# Shaping a minibinder against ribosomal protein bS20

The starting design is an 83-residue helical minibinder that lays its first and third helices against a helical face of its target, the bacterial small ribosomal subunit protein bS20.

Target sequence: MAKRIRSAVKKHRQSLKRRMRNVAVRSRLKTLVKKLRAALEARDLQRAQEALRVVVSAFSKAASKGIIHRRTASRHIARLSKKVHELSKQLEQEQPSG

Starting design: DREAFIDEFYTVAFRAFVEYVRRADRLDPEERRRYAREFRARTYRRVRRLAREHGVDDEEMRSLARSWFAIVLGDDAEARAAQ

Here is the predicted structure of the unmutated complex.
Amino acid sequence: MAKRIRSAVKKHRQSLKRRMRNVAVRSRLKTLVKKLRAALEARDLQRAQEALRVVVSAFSKAASKGIIHRRTASRHIARLSKKVHELSKQLEQEQPSG
Amino acid sequence: DREAFIDEFYTVAFRAFVEYVRRADRLDPEERRRYAREFRARTYRRVRRLAREHGVDDEEMRSLARSWFAIVLGDDAEARAAQ
């Protein structure tokens, strides 16, 4: 009984610490994704590829630290990476260097 | 199906990249470069098998994987910074 109560307090404290970290990380992740989406809307492949690299790195670090769920991060990254790849294919058909 | 392959490719590649980043940040440059080659080789083997399961040819798989590795590996970014 006492052991379970202490465990619950420990879980709560760890949850608060993670929540504070998550707020900062999630804010940064949102900003990075916004920059990537802007590059995709501008059809600027080089800018999109650079933004994607930063996004993937930030999501990977967040997932490896347990700040976000790996499955959620994987799905986000897959969709964004796919959009960059699709843009690359479109620009190769229209203009080689895009 | 190509669309299904692409979705699974990025999922597999990203999960592998999470493990890569976790260790790579603590490695010196030479060890990181070797680990990046290992990460690339492991991921390539997995995604090649995945491509065959979905009926996607090796050329398309290699194009996708090359693009992904160029984007996500720090050594490519550092190599491009040397350009």

Binder helix 1 runs from the target's Lys82, past Ala78 and Ile77, to Ser60 and Lys61. Helix 3 lies alongside it, reaching from the target's His85 to Gln49. All structures and effects on binding described here come from computation, and none has been measured. Each design is built on and compared with the template, meaning the best design so far.

## The nonpolar contacts of helices 1 and 3

What does L64W do in helix 3, where the binder's Leu64 rests against the target's His85?

The change is predicted to destabilize the complex and is dropped. Trp64 still lies against His85, so the larger ring finds no new partner. The contacts alone do not explain the loss.

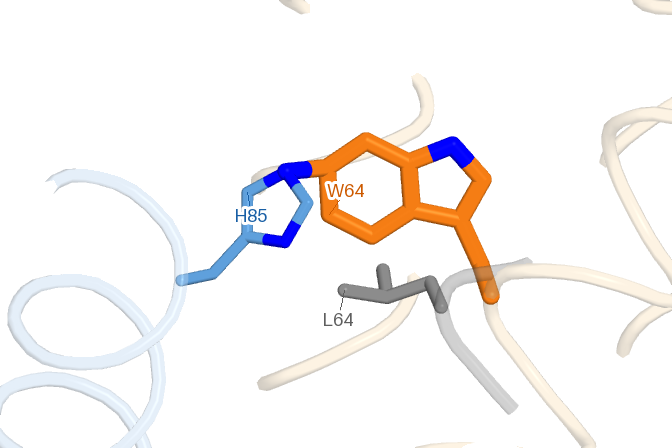
L64W is shown beside the target's His85, with the old side chain gray, the new one orange and target residues blue. These views use one predicted model apiece and draw its polar contacts as dashes; the description keeps to bonds found in a majority of the models.

How do V21F and V72A fare together, given that the binder's Val21 touches the target's Ser60 and Lys61, and its Val72 touches the target's Val56?

Predicted affinity falls sharply, and the template stays. The design has no reliably modelled binding position. Phenylalanine may crowd one site, or alanine may leave a gap at the other, but the two effects cannot be separated.

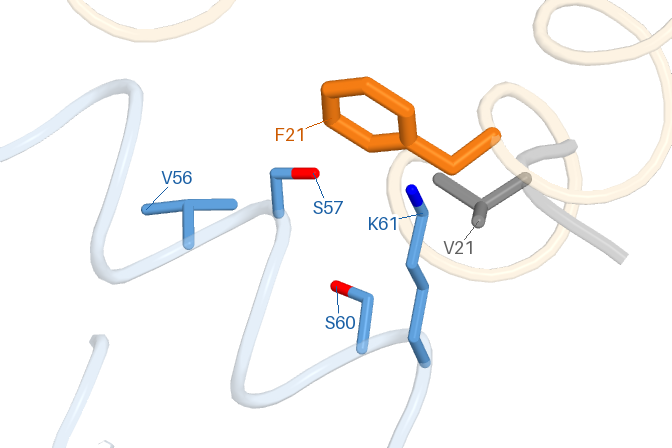
V21F is shown with the target's Val56, Ser57, Ser60 and Lys61.

What happens with F14W, at a binder residue nestled among the target's Val56, Phe59, Ser60, Ala73, Ser74 and Ile77?

The design underperforms badly in silico and is set aside. No trustworthy arrangement of the complex emerges. Phenylalanine probably fills this largely nonpolar hollow already, leaving little room for tryptophan's double ring.

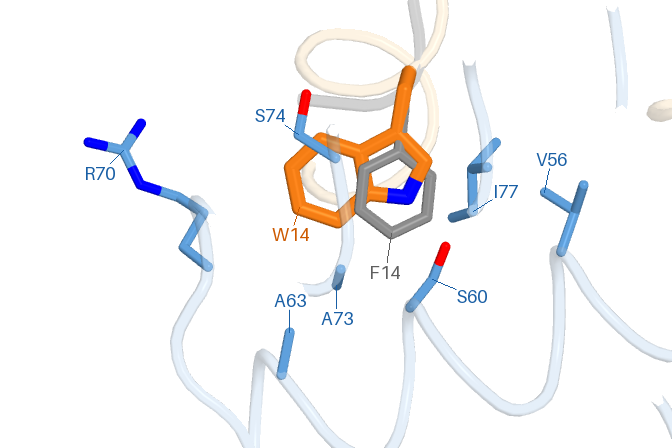
F14W is shown with the target's Val56, Ser60, Ala63, Arg70, Ala73, Ser74 and Ile77.

And V18M, one turn along helix 1, where valine meets the target's Ser60, Ala63 and Ser64?

This change is predicted to stabilize the complex greatly, and the design becomes the template. Of those partners Met18 keeps only Ser60, while the binder's Asp7 settles against the target's Lys82. The contacts do not account for so large a gain, though a flexible, unbranched side chain may let the helix seat better.

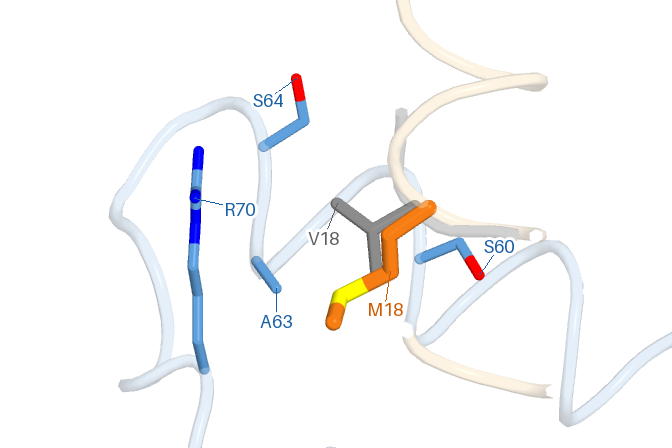
V18M is shown with the target's Ser60, Ala63, Ser64 and Arg70.

## The serine patch and the region around Lys82

What comes of pairing F17N with G74Q, when the binder's Phe17 covers the target's Val56 and Ser60, and its loop residue Gly74 only grazes the target's Arg53?

Predicted affinity drops steeply, so neither change is kept. Asn17 forms a hydrogen bond to Ser60, Gln74 forms one to Arg53, and the binder's Met18 reaches the target's Ala63. However, position 17 leaves Val56, the binder's Asp25 loses a salt bridge to the target's Lys61, and its Ile71 parts from the target's Gln49. Exposed hydrogen bonds may be poor compensation for an aromatic contact, although either change could be responsible.

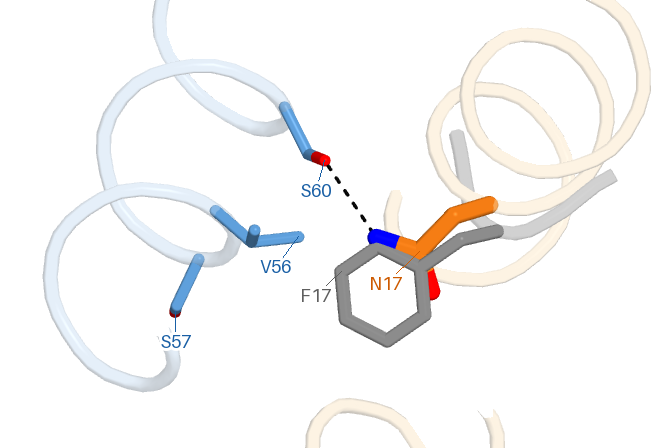
F17N is shown with the target's Val56, Ser57 and Ser60.

What is the effect of Y10F, which removes the hydroxyl from a binder ring lying on the target's Ala78, Ser81 and Lys82?

The design underperforms the template in silico and is not kept. Phe10 retains those partners and adds the target's His85, while the binder's Val21 slips off the target's Ser60. The loss may reflect a small shift in how this particular template sits.

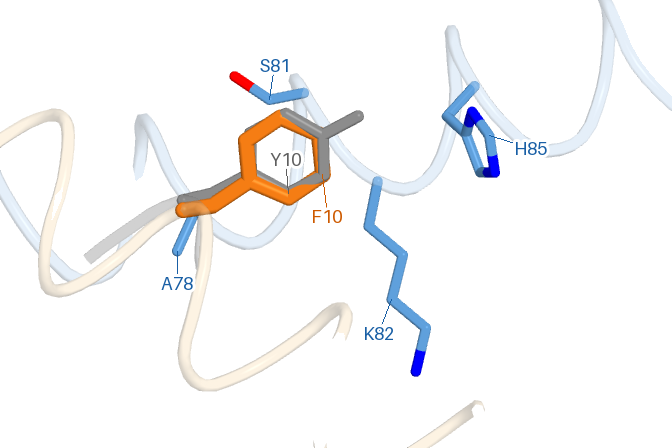
Y10F is shown with the target's Ala78, Ser81, Lys82 and His85.

How does the binder respond to D7E with V72P, where Asp7 leans on and forms a salt bridge with the target's Lys82, and Val72 contacts the target's Val56?

The pair is predicted to destabilize the complex severely and is discarded. The binder can no longer be placed with confidence. Glutamate preserves the charge, whereas proline tends to disrupt a helix, so V72P is the likelier cause, though it is not tested alone.

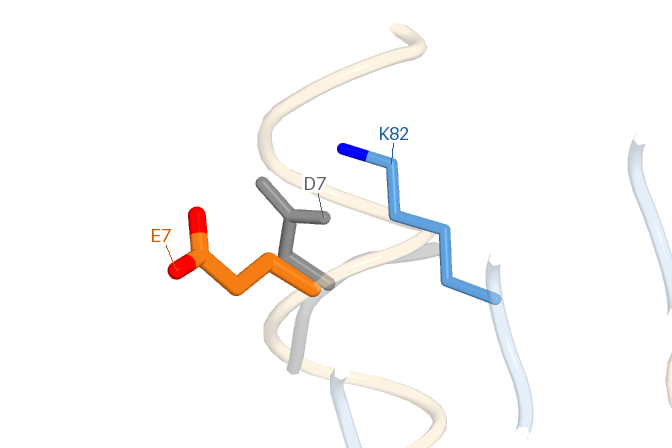
D7E is shown with the target's Lys82.

What follows from F17Y and V21R, with the binder's Phe17 on the target's Val56 and Ser60, and its Val21 by the target's Ser60 and Lys61?

Predicted affinity rises, and both changes join Met18 in the template. Tyr17 keeps the ring's contacts, and Arg21 forms a hydrogen bond to the target's Ser57. The gain comes even though Arg21 sits near the similarly charged Lys61, the binder's Asp25 loses its salt bridge to that lysine, and its Asp7 fits less closely against the target's Lys82. Adding polar groups while retaining the ring may suit this serine-rich patch, but neither change can take the credit alone.

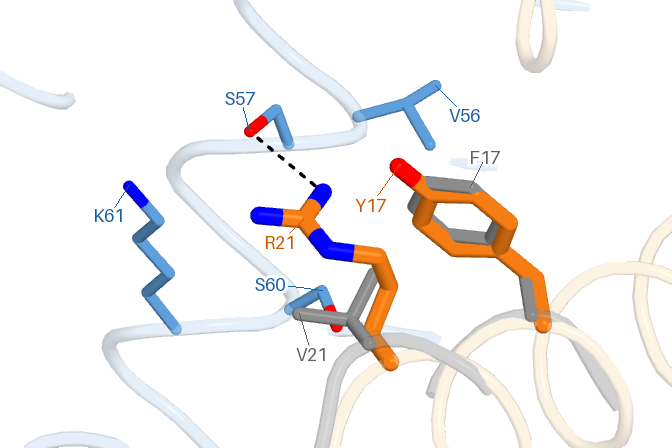
F17Y and V21R are shown with the target's Val56, Ser57, Ser60 and Lys61.

What about I6L, near the start of helix 1, where the binder's isoleucine lies against the target's Lys82?

The design outperforms the template in silico and replaces it. Leu6 holds on to Lys82 and also reaches the target's His85. Leucine branches farther from the backbone than isoleucine, which probably helps it span the two and also suits a helix.

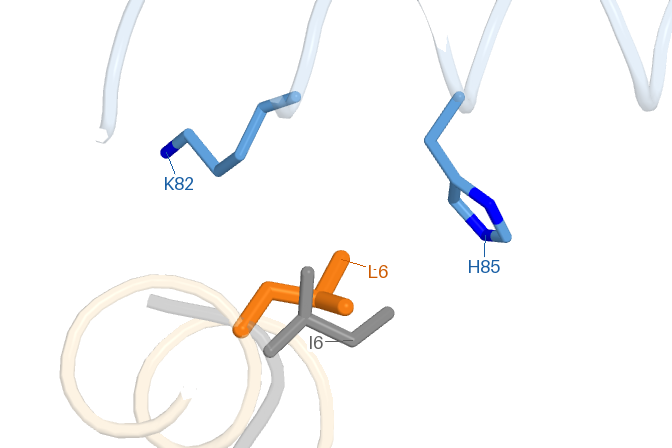
I6L is shown with the target's Lys82 and His85.

How does Y10F behave on this newer template, where the binder's Tyr10 still meets the target's Ala78, Ser81 and Lys82?

Predicted affinity is about unchanged, so tyrosine stays. Phe10 again adds the target's His85, and the binder's Arg15 moves away from the target's Arg70. The hydroxyl seems dispensable here, and the contrast with the earlier result suggests that the effect depends on the rest of the binder.

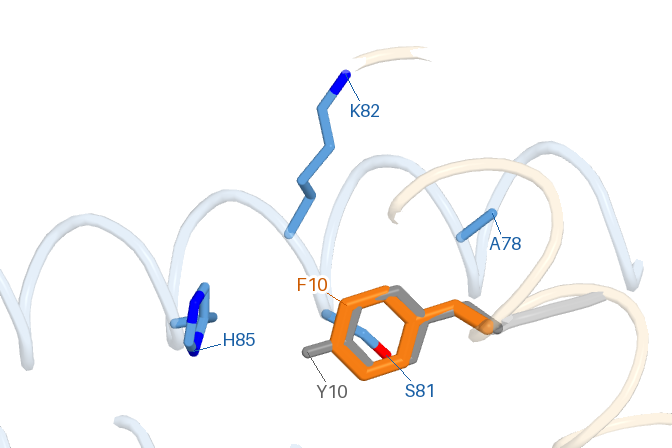
Y10F is shown on the newer template with the target's Ala78, Ser81, Lys82 and His85.

## Position 71 and the middle of helix 1

What does I71H do in helix 3, where the binder's Ile71 sits among the target's Gln49, Leu52 and Arg53?

It is predicted to destabilize the complex substantially and is dropped. His71 keeps Gln49 and Leu52 but loses Arg53. Elsewhere the binder's Leu6 leaves the target's His85, and its Arg15 draws away from the target's Arg70. A flat, polar ring is probably a poor match for a site lined by leucine and the carbon stems of longer side chains.

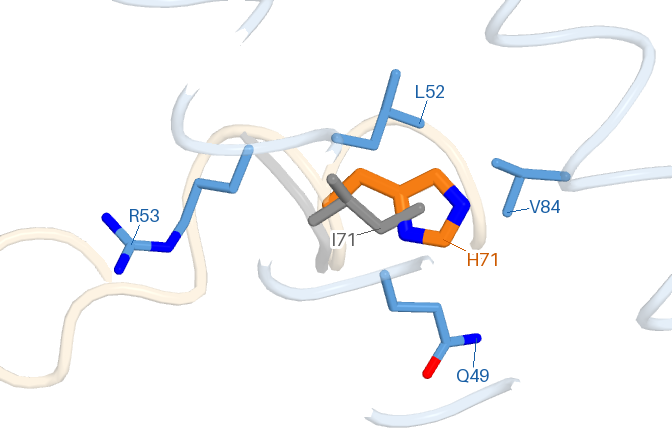
I71H is shown with the target's Gln49, Leu52, Arg53 and Val84.

What results from T11R with R15L, when the binder's Thr11 just brushes the target's Ser74 and Ala78, and its Arg15 lies near the target's positive Arg70?

The design performs about as well as the template in silico and is not adopted. Arg11 rests on Ser74, Leu15 trades the charge repulsion for a nonpolar contact with Arg70, and the binder's Met18 gains the target's Ala63. These contacts may be too exposed to contribute much.

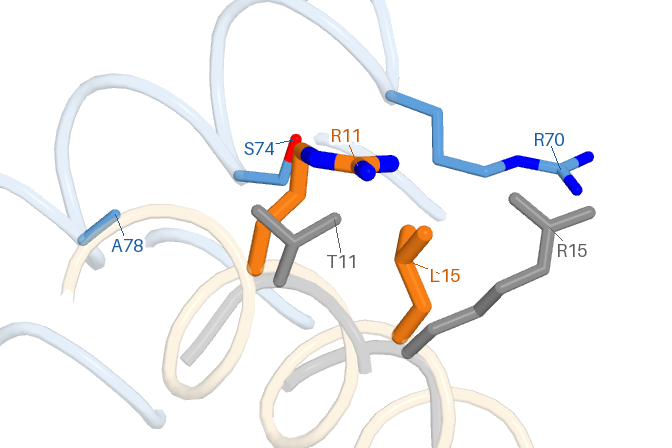
T11R and R15L are shown with the target's Arg70, Ser74 and Ala78.

And if Y10F accompanies T11R, with the binder's Tyr10 on the target's Ala78, Ser81 and Lys82, and its Thr11 skimming the target's Ser74 and Ala78?

Predicted affinity again holds roughly level, and the template stays. Phe10 adds the target's His85, Arg11 makes only the glancing contacts that threonine did, and the binder's Arg15 shifts away from the target's Arg70. The result resembles Y10F alone on this template, suggesting that the arginine adds little.

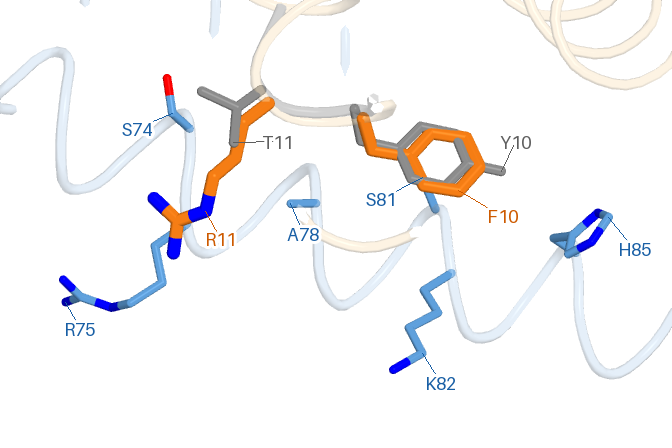
Y10F and T11R are shown with the target's Ser74, Arg75, Ala78, Ser81, Lys82 and His85.

How does I71V fare, shortening the binder side chain that lies against the target's Gln49, Leu52 and Arg53?

Predicted affinity falls, and isoleucine is retained. Val71 touches the same residues, but with one carbon fewer it probably fills the space less completely. Together with the histidine result, this suggests that both size and nonpolar character matter here.

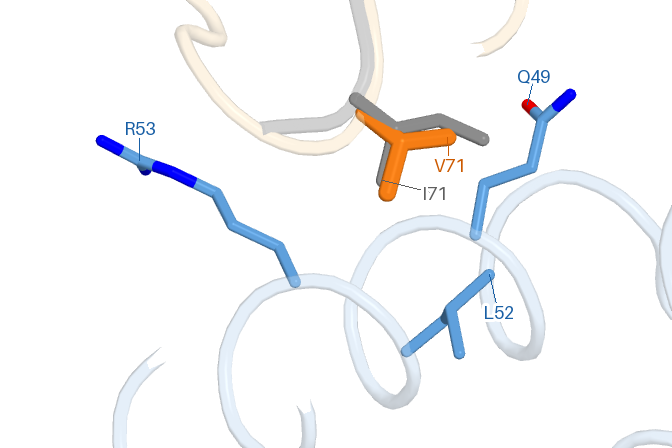
I71V is shown with the target's Gln49, Leu52 and Arg53.

What happens with Y17Q, where the binder's tyrosine now spreads across the target's Val56, Ser57 and Ser60?

The design underperforms by a wide margin in silico and is discarded. Modelling gives no dependable bound arrangement. Because this change stands alone, it supports what the asparagine design only suggested: position 17 seems to need a broad ring, which a polar amide cannot replace.

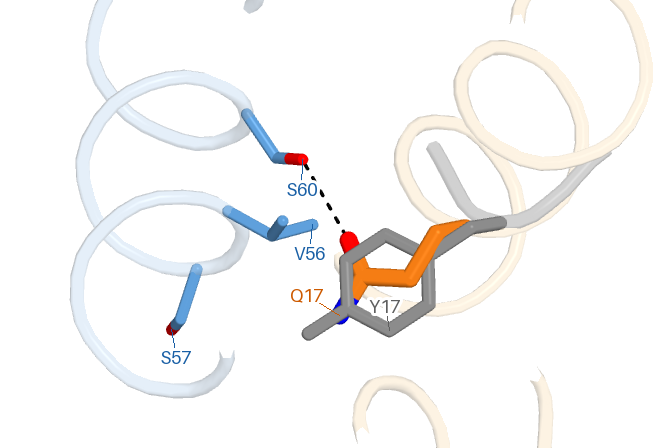
Y17Q is shown with the target's Val56, Ser57 and Ser60.

What does R15L do by itself, replacing the binder's positive charge beside the target's Arg70?

It is predicted to leave the stability of the complex much the same, so Arg15 remains. Leu15 lies against Arg70, and the binder's Met18 again picks up the target's Ala63. The repulsion was probably mild, since exposed arginines can turn away into water.

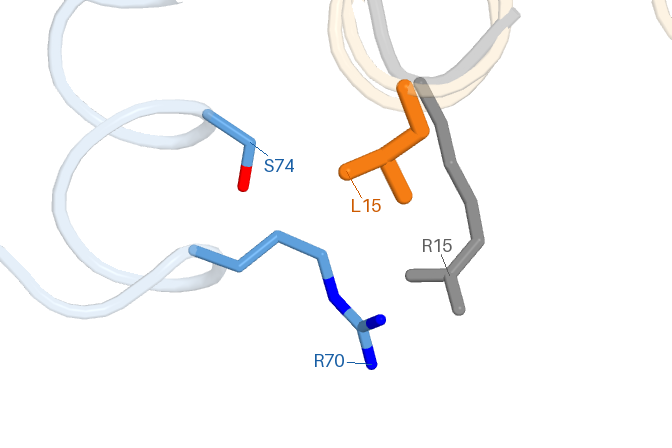
R15L is shown with the target's Arg70 and Ser74.

And T11R by itself, where the binder's threonine makes only faint contact with the target's Ser74 and Ala78?

The design is on a par with the template in silico and is not carried forward. Arg11 now lies along the target's Arg75, bringing like charges close together. It sits differently in each design that contains it, which suggests a mobile side chain at the rim.

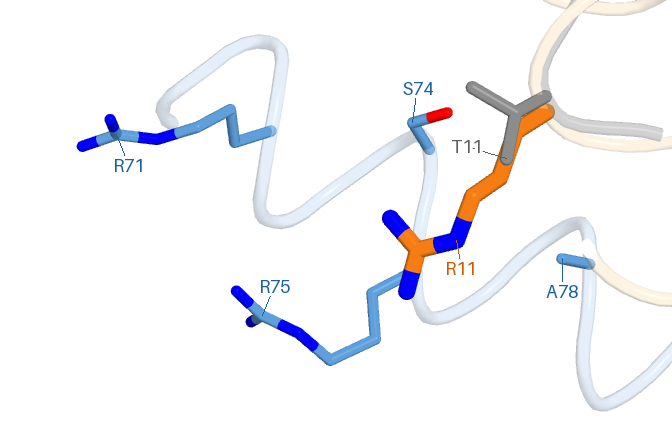
T11R is shown with the target's Arg71, Ser74, Arg75 and Ala78.

## The interface as a whole

The best design carries I6L, F17Y, V18M and V21R. It far outperforms the starting design in silico, and its interface is predicted with confidence.

Final design: DREAFLDEFYTVAFRAYMEYRRRADRLDPEERRRYAREFRARTYRRVRRLAREHGVDDEEMRSLARSWFAIVLGDDAEARAAQ

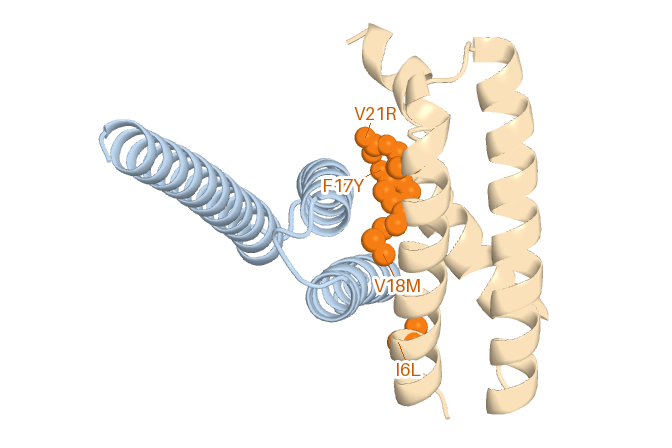
The whole final complex is shown with the target pale blue, the binder pale orange and the side chains that differ from the start as orange spheres.

The predictions favor a closely fitted nonpolar center. The binder's Phe14 occupies the hollow around the target's Val56, Phe59 and Ile77, and an aromatic ring at binder position 17 covers the target's Val56 and Ser60. Methionine at binder position 18, which ends up against the target's Ser60 and Arg70, gives the largest predicted gain. Tyr17 and Arg21 are favored as a pair, with both reaching the target's Ser57.

Toward the target's Lys82 and His85, the predictions favor leucine at binder positions 6 and 64, and tyrosine does at least as well as phenylalanine at 10. The binder's Glu3 and Asp7 form salt bridges with that lysine, though their contribution is not isolated. In helix 3, position 71 does best with isoleucine, while Trp68 and Val72 cover the target's Val56. Trp68 is never varied, and Val72 is replaced only in paired changes, both with large predicted losses.

On the binder, the predictions argue against tryptophan at 14 or 64, an amide at 17, histidine or valine at 71 and probably proline within helix 3. Arginine at 11 and leucine at 15 are tolerated but bring no predicted gain.